Q: What is the target, and where does this nanobody sit on it?

Target: MSDETWDWAEQRRDTEFTYAELKKEAGIAPGTVITLDLQFLPAETDSDEEAFMKALSSFGYDVNRYEEDDTVEATVEGVPFTIEDIWVHEERTTKIALARGFAPDGWGFWDPNDDSDEDDADDE

Starting nanobody, numbered sequentially along the chain: QVQLVESGGGLVQAEGSLRLSCLVSGDIFFGRSMGWYRQAPGKQREFVARIGSYGYTKYADSVRGRFTISKDNSKKTLYLQMGSLQPEDTAVYYCRLYPRYDYWGQGTQVTVSS

This is the structural model for those sequences.
């Protein structure tokens, strides 16, 4: 799928709705710095996972692939929690994805106020 | 620290219905994509349904029209409403959370008798 046929207006509306819901759920102020996680799934039979992951990495994203469903995740730190700052990353990564047969599957973030830290290692 | 606990499985007759639940506890990750997978004896684990942070849903062809995935963020719970169940739907059903690290529940057994 190309970015010229993608319904950008629909994706933007979904991001705006999600932002409002997550602001309420997380109880954080706009502009709070978050680590943003964006997820993608193959959408074409000729999707090119290796090229997609390489392109994301070249833009500075930390890239992971999940076993068992071909999910690719792009992670970026230091994002102010605002619609515009999230959208910058969402638009960029979606263009990269569409060119390589992947489609966006949402985004999220780790609670920036949780310093309970999962540093507690289980016993060994 | 995130735990996923599935419930709602059991024995049901063909054409019956079940609703599976997955409670997320210790969850400090917001905007998550979540999904249901299943594994029948002697088969690989397979995708059933997924719901993204936007609320978009995706279903395996074998369950489309019969199963409905949903979530209730205030209860931190993922659901799978399963209708028109067939013996081929017999499997252990797992919920999955897609943050930076991959999380799975322990599974709940669904058995569909003819």
């Amino acid at each position: 799928m190309s970015d010229e046929t993608w319904d950008w207006a629909e994706q933007r509306r979904d991001t705006e709705f999600t932002y409002a819901e997550l602001k309420k759920e997380a109880g954080i102020a706009p502009g709070t710095v978050i680590t943003l996680d964006l997820q993608f799934l193959p959408a074409e039979t000729d999707s090119d996972e290796e090229a997609f992951m390489k392109a994301l990495s070249s833009f500075g994203y930390d890239v992971n692939r999940y076993e068992e469903d071909d999910t690719v995740e792009a992670t970026v730190e230091g994002v102010p929690f605002t619609i515009e700052d999230i959208w910058v990353h969402e638009e960029r990564t979606t263009k990269i994805a569409l060119a390589r047969g992947f489609a966006p599957d949402g985004w999220g973030f780790w609670d920036p106020n949780d310093d309970s830290d999962e540093d507690d290692a289980d016993d060994e | 620290q995130v735990q996923l606990v599935e419930s709602g499985g059991g024995l049901v007759q063909a054409e019956g219905s079940l609703r599976l639940s997955c409670l997320v506890s210790g969850d400090i990750f917001f905007g998550r994509s979540m999904g249901w997978y299943r594994q029948a004896p002697g088969k690989q684990r397979e995708f059933v349904a997924r719901i993204g942070s936007y609320g978009y849903t995706k279903y395996a062809d074998s369950v489309r029209g019969r199963f409905t995935i949903s979530k209730d963020n205030s209860k931190k719970t993922l659901y799978l409403q399963m209708g028109s169940l067939q013996p081929e739907d017999t499997a252990v059903y797992y919920c999955r959370l897609y943050p930076r690290y991959d999380y799975w529940g322990q599974g709940t057994q669904v058995t569909v008798s003819s």

A: The target is the ribonuclease E inhibitor RraB from Alphaproteobacteria. The site is strongly acidic and spans several strands, neighbouring helices and loops, including its E67 to D69 stretch. All structures and binding changes here are computed predictions, not measurements. Each design is compared with the reference, the best so far.

Q: Does F29S+Y98F hurt the nanobody's binding?

A: Yes, it is predicted to hurt. In the reference, F29 of CDR1 rests on target D37, F109 and W110, while Y98 of CDR3 hydrogen-bonds to target D69. The mutations remove a ring and a hydroxyl, but with no reliable pose, neither can be singled out.

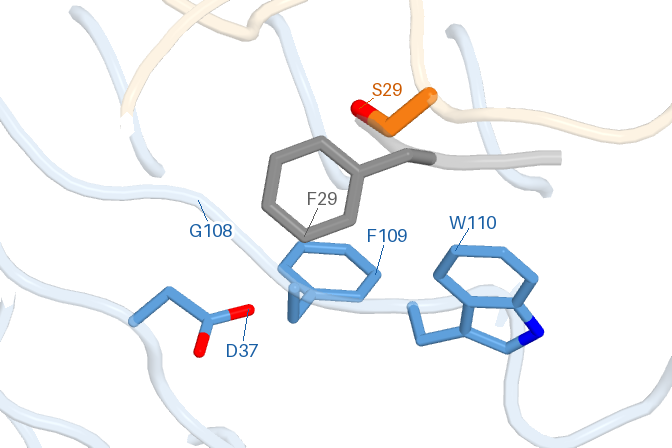
F29S, overlaid on the earlier pose near target D37, F109 and W110, with the old side chain gray, the new orange and the target blue. These views use one predicted model apiece and draw its polar contacts as dashes; the text follows the consensus of the predictions, so the two can differ.

Q: Any binding penalty from R50H+Y54S?

A: Yes, a predicted penalty. In CDR2, R50 forms salt bridges with target D69 and D105, and Y54 lies against target D14, G106 and W107. The shorter replacements probably cannot keep these contacts, though their placement is uncertain.

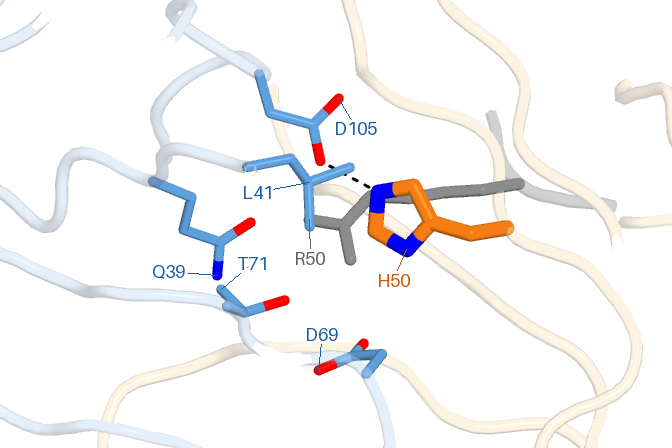
R50H near target L41, D69 and D105.

Q: Is I28L+R100K a poorer binder than the reference?

A: Yes, it is modelled as poorer. I28 and R100 hydrogen-bond through their backbones to target D111 and Y66, respectively. These contacts don't explain why such conservative mutations hurt, and no dependable pose emerges.

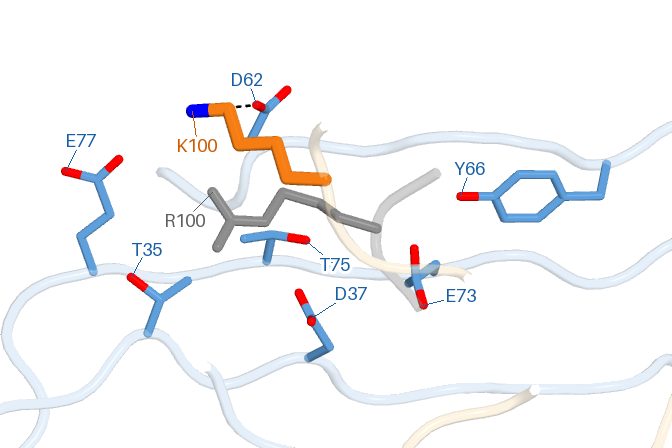
R100K near target D37, Y66 and E73.

Q: Does Y54F+D102S hurt binding?

A: Yes, weaker binding is expected. Phenylalanine lacks the hydroxyl with which Y54 can hydrogen-bond to target E90, while D102 in CDR3 only grazes target Y66. The hydroxyl is a plausible cause, but the new geometry is unresolved.

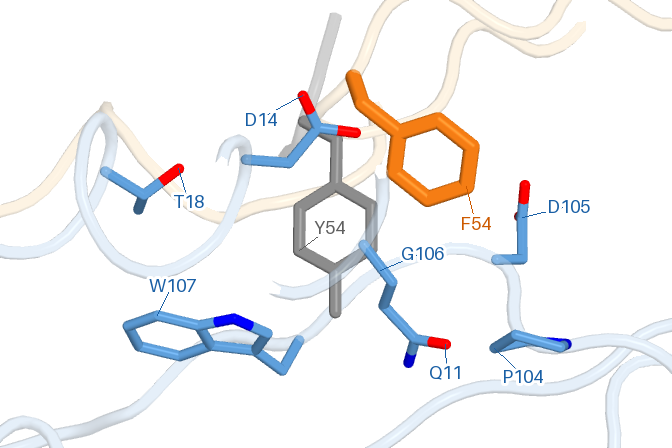
Y54F near target D14, G106 and W107.

Q: Any penalty from Y101T+D102E?

A: Yes, a computed one, and the pose becomes uncertain. In the reference, Y101 has no lasting contact and D102 merely brushes target Y66, so the contacts offer no explanation.

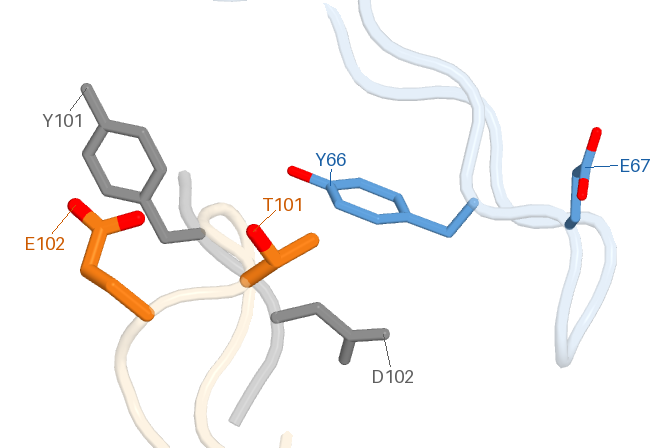
Y101T+D102E near target Y66 and E67.

Q: Is K58R+P99F a poorer binder than the reference?

A: No, it is predicted to be better and becomes the reference. R58 in CDR2 leans on target L41, which lysine hardly reached, and forms a salt bridge with target D70. F99 in CDR3 keeps the backbone bond to target Y66 and adds packing against target W110. Together these gains seem to outweigh lost CDR1 contacts with target W110 and D111.

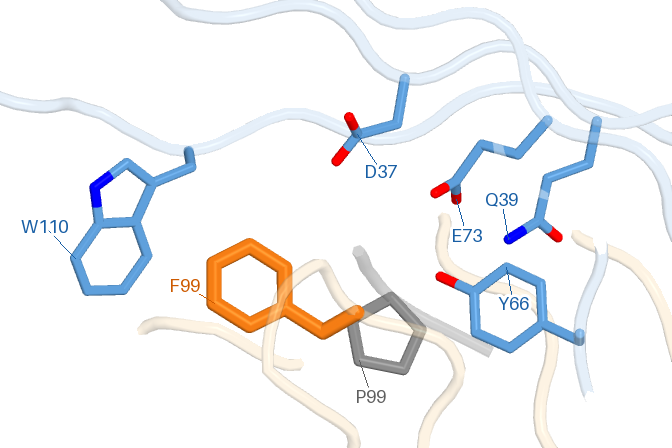
P99F near target Y66 and W110.

Q: Does S53G+Y98W hurt binding?

A: No, it helps in the model, and both mutations carry forward. G53 in CDR2 gives up serine's hydrogen bond to target W107 but retains a backbone bond to target D105. W98 still hydrogen-bonds to target D69 and also reaches target Q39 and T71, which may compensate.

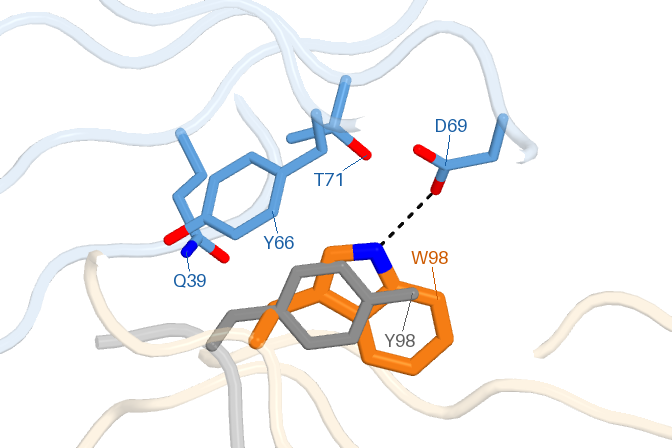
Y98W near target Q39, Y66, D69 and T71.

Q: Any binding penalty from R50G+R100F?

A: Yes, a large predicted penalty, with no trustworthy pose. In the reference, R50 pairs with target D69 and D105, and R100 with target D37. Removing both positive charges probably suits this acidic surface badly.

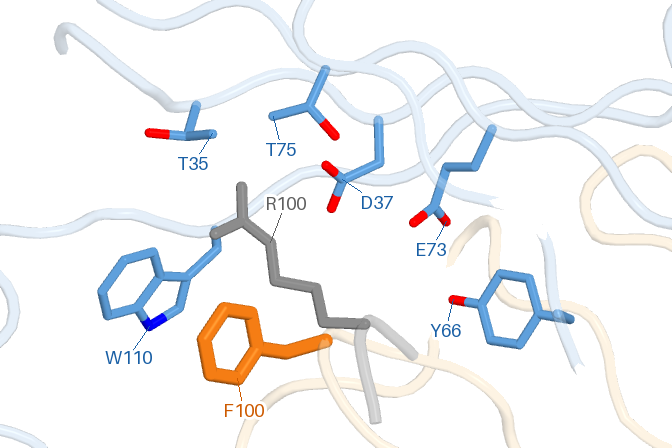
R100F, overlaid on the earlier pose near target D37 and Y66.

Q: Is G53T+W98T a poorer binder than the reference?

A: Yes, far poorer by prediction. T53 gains contacts with target T18, G106 and W107, but T98 loses the indole's contacts with target D69 and T71. Threonine may be too short to replace that ring.

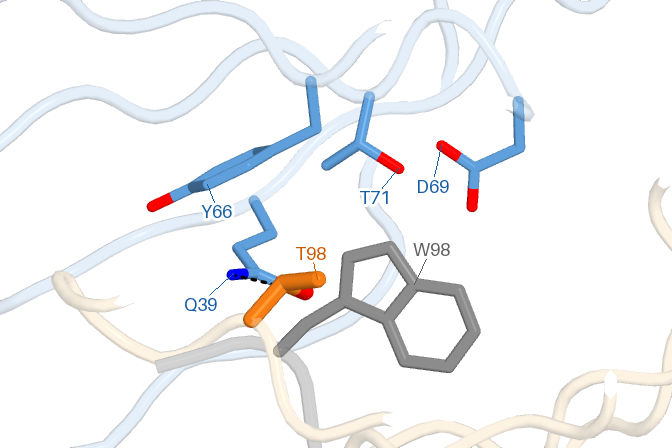
W98T near target Y66, D69 and T71.

Q: Does F30R+R58N hurt binding?

A: Yes, it is expected to hurt badly. F30 in CDR1 nestles against target helix residues L22, E25 and A26, while R58 now contacts target L41 and D105. The variant cannot be placed reliably, but losing nonpolar packing and a salt bridge could explain the drop.

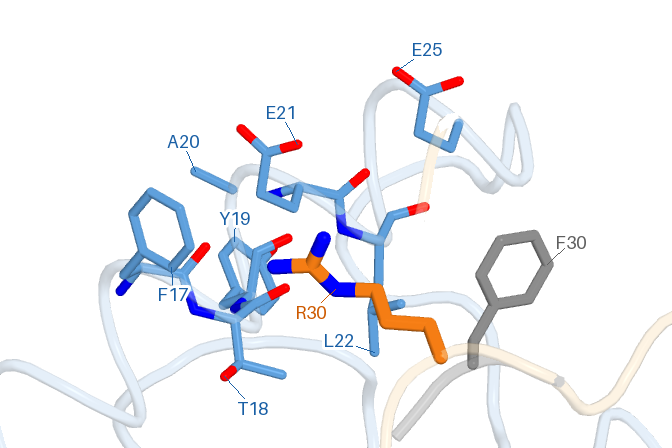
F30R, overlaid on the earlier pose near target L22 and E25.

Q: Any penalty from R32I+S33Y?

A: None is predicted, and no bonus either, so the reference stays. In CDR1, I32 loses arginine's contacts, including a salt bridge to target D37. Y33 trades serine's hydrogen bond to target Q39 for packing and bonds to the target backbone at D37, G106 and G108. The changes may cancel.

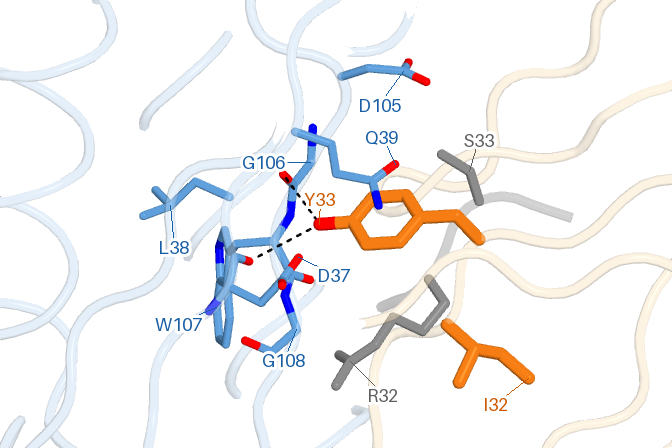
R32I+S33Y near target D37, Q39, G106 and G108.

Q: Is T57P+W98Y a poorer binder than the reference?

A: No, it is modelled as better and takes over as the reference. The restored Y98 keeps tryptophan's partners and adds a backbone bond to target Y66, while framework Y37 gains a hydrogen bond to target D69. Neither threonine nor proline at 57 makes steady contact; proline might stiffen CDR2, but its share is unknown.

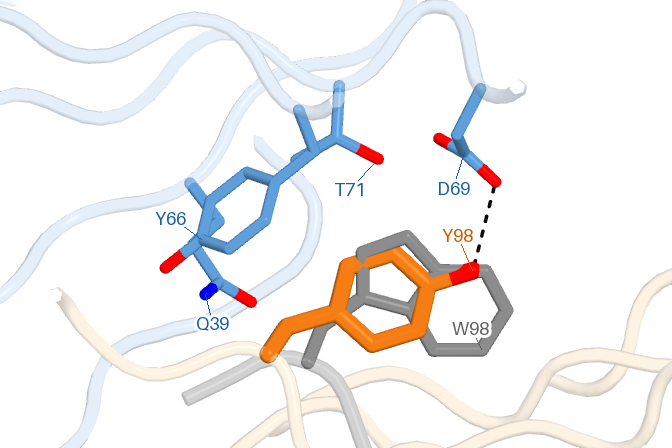
W98Y near target Q39, Y66, D69 and T71.

Q: Does G52L+Y56F hurt binding?

A: Yes, predicted binding falls sharply. In CDR2, F56 still touches target D14 but loses tyrosine's hydrogen bond to it. L52 presses against target D105 and G106, while neighbouring G53 loses its backbone bond to target D105, perhaps through crowding.

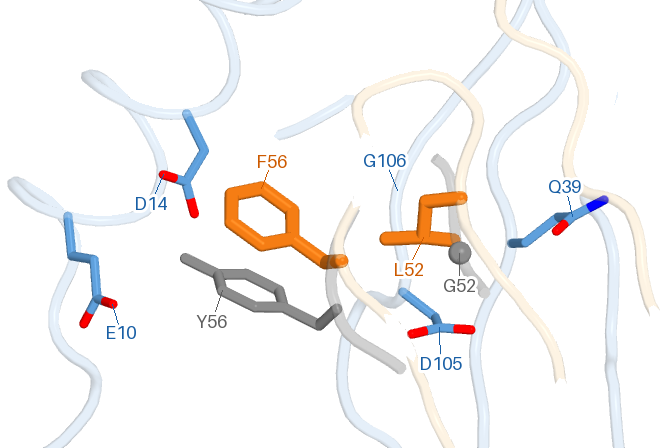
G52L+Y56F near target D14, D105 and G106.

Q: Any binding penalty from R50V+Y54V?

A: Yes, a heavy computed penalty. R50 pairs with target D105, and Y54 hydrogen-bonds to target Q11 and E90. Valine side chains can do neither, a likely reason, although no clear pose is available.

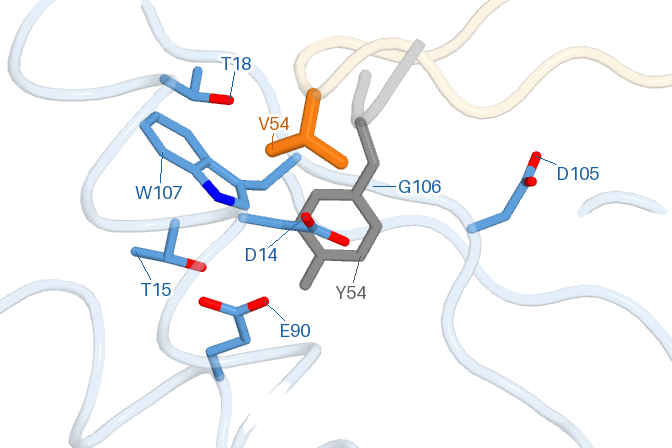
Y54V near target D14, E90 and D105.

Q: Is F30R+Y54G a poorer binder than the reference?

A: Yes, it is predicted to be much poorer. Of phenylalanine's helix partners, R30 keeps only target A26. G54 loses tyrosine's hydrogen bonds and broad packing, just skimming target T18 and G106. Both patches appear poorly filled.

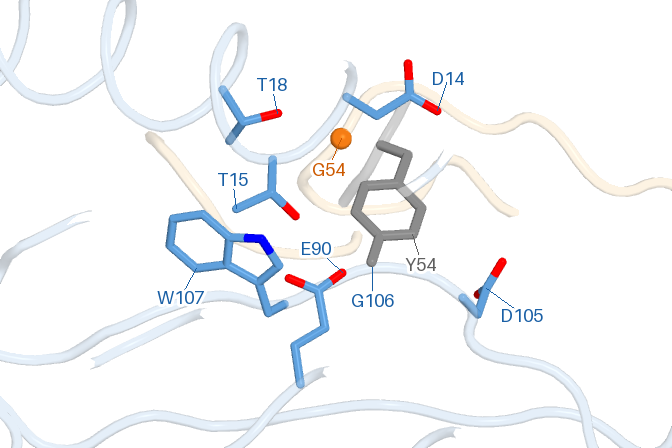
Y54G near target T18, E90 and G106.

Q: Does F30Y+R32A hurt binding?

A: No, it is predicted to help, and both mutations are kept. Y30 preserves the helix packing and adds packing and a backbone bond with target F109. A32 gives up arginine's contacts with target D37 and F109, but the binder's F99 now settles against both, possibly using the freed space.

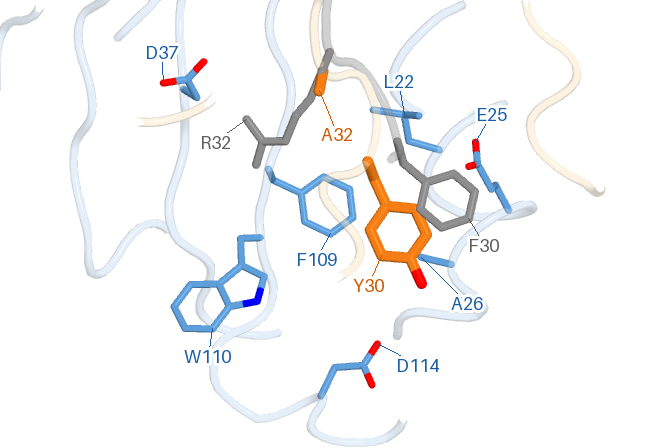
F30Y+R32A near target L22, E25, A26, D37 and F109.

Q: Which design is best overall?

A: That one, carrying F30Y+R32A+S53G+T57P+K58R+P99F relative to the start. It is predicted to bind far better than the starting nanobody, with a confidently modelled interface.

Its sequence: QVQLVESGGGLVQAEGSLRLSCLVSGDIFYGASMGWYRQAPGKQREFVARIGGYGYPRYADSVRGRFTISKDNSKKTLYLQMGSLQPEDTAVYYCRLYFRYDYWGQGTQVTVSS

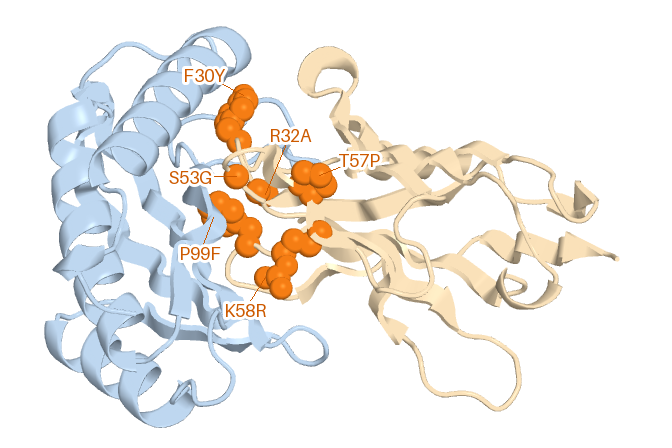
The final complex, with the target pale blue, the binder pale orange and side chains that differ from the start as orange spheres.

Q: What does this target want from a binder?

A: The predictions favor aromatic rings combined with well-placed positive charges. Tyrosine or phenylalanine at binder position 30 covers the target helix around L22, and F99 covers target F109 and W110. Rings that can also donate hydrogen bonds suit the acidic patches: Y54 for target E90, Y56 for target D14, and tyrosine or tryptophan at 98 for target D69. Arginines at 50 and 100 meet target carboxylates, as does framework R45, while R58 rests on target L41.

The predictions disfavor designs that shrink 54 or 98, strip these hydrogen-bond donors, replace R50 or R100, put arginine at 30 or add bulk at 52. Not every salt bridge is needed, since the best design does without R32. Because the mutations come in pairs, each preference for a single position remains an inference.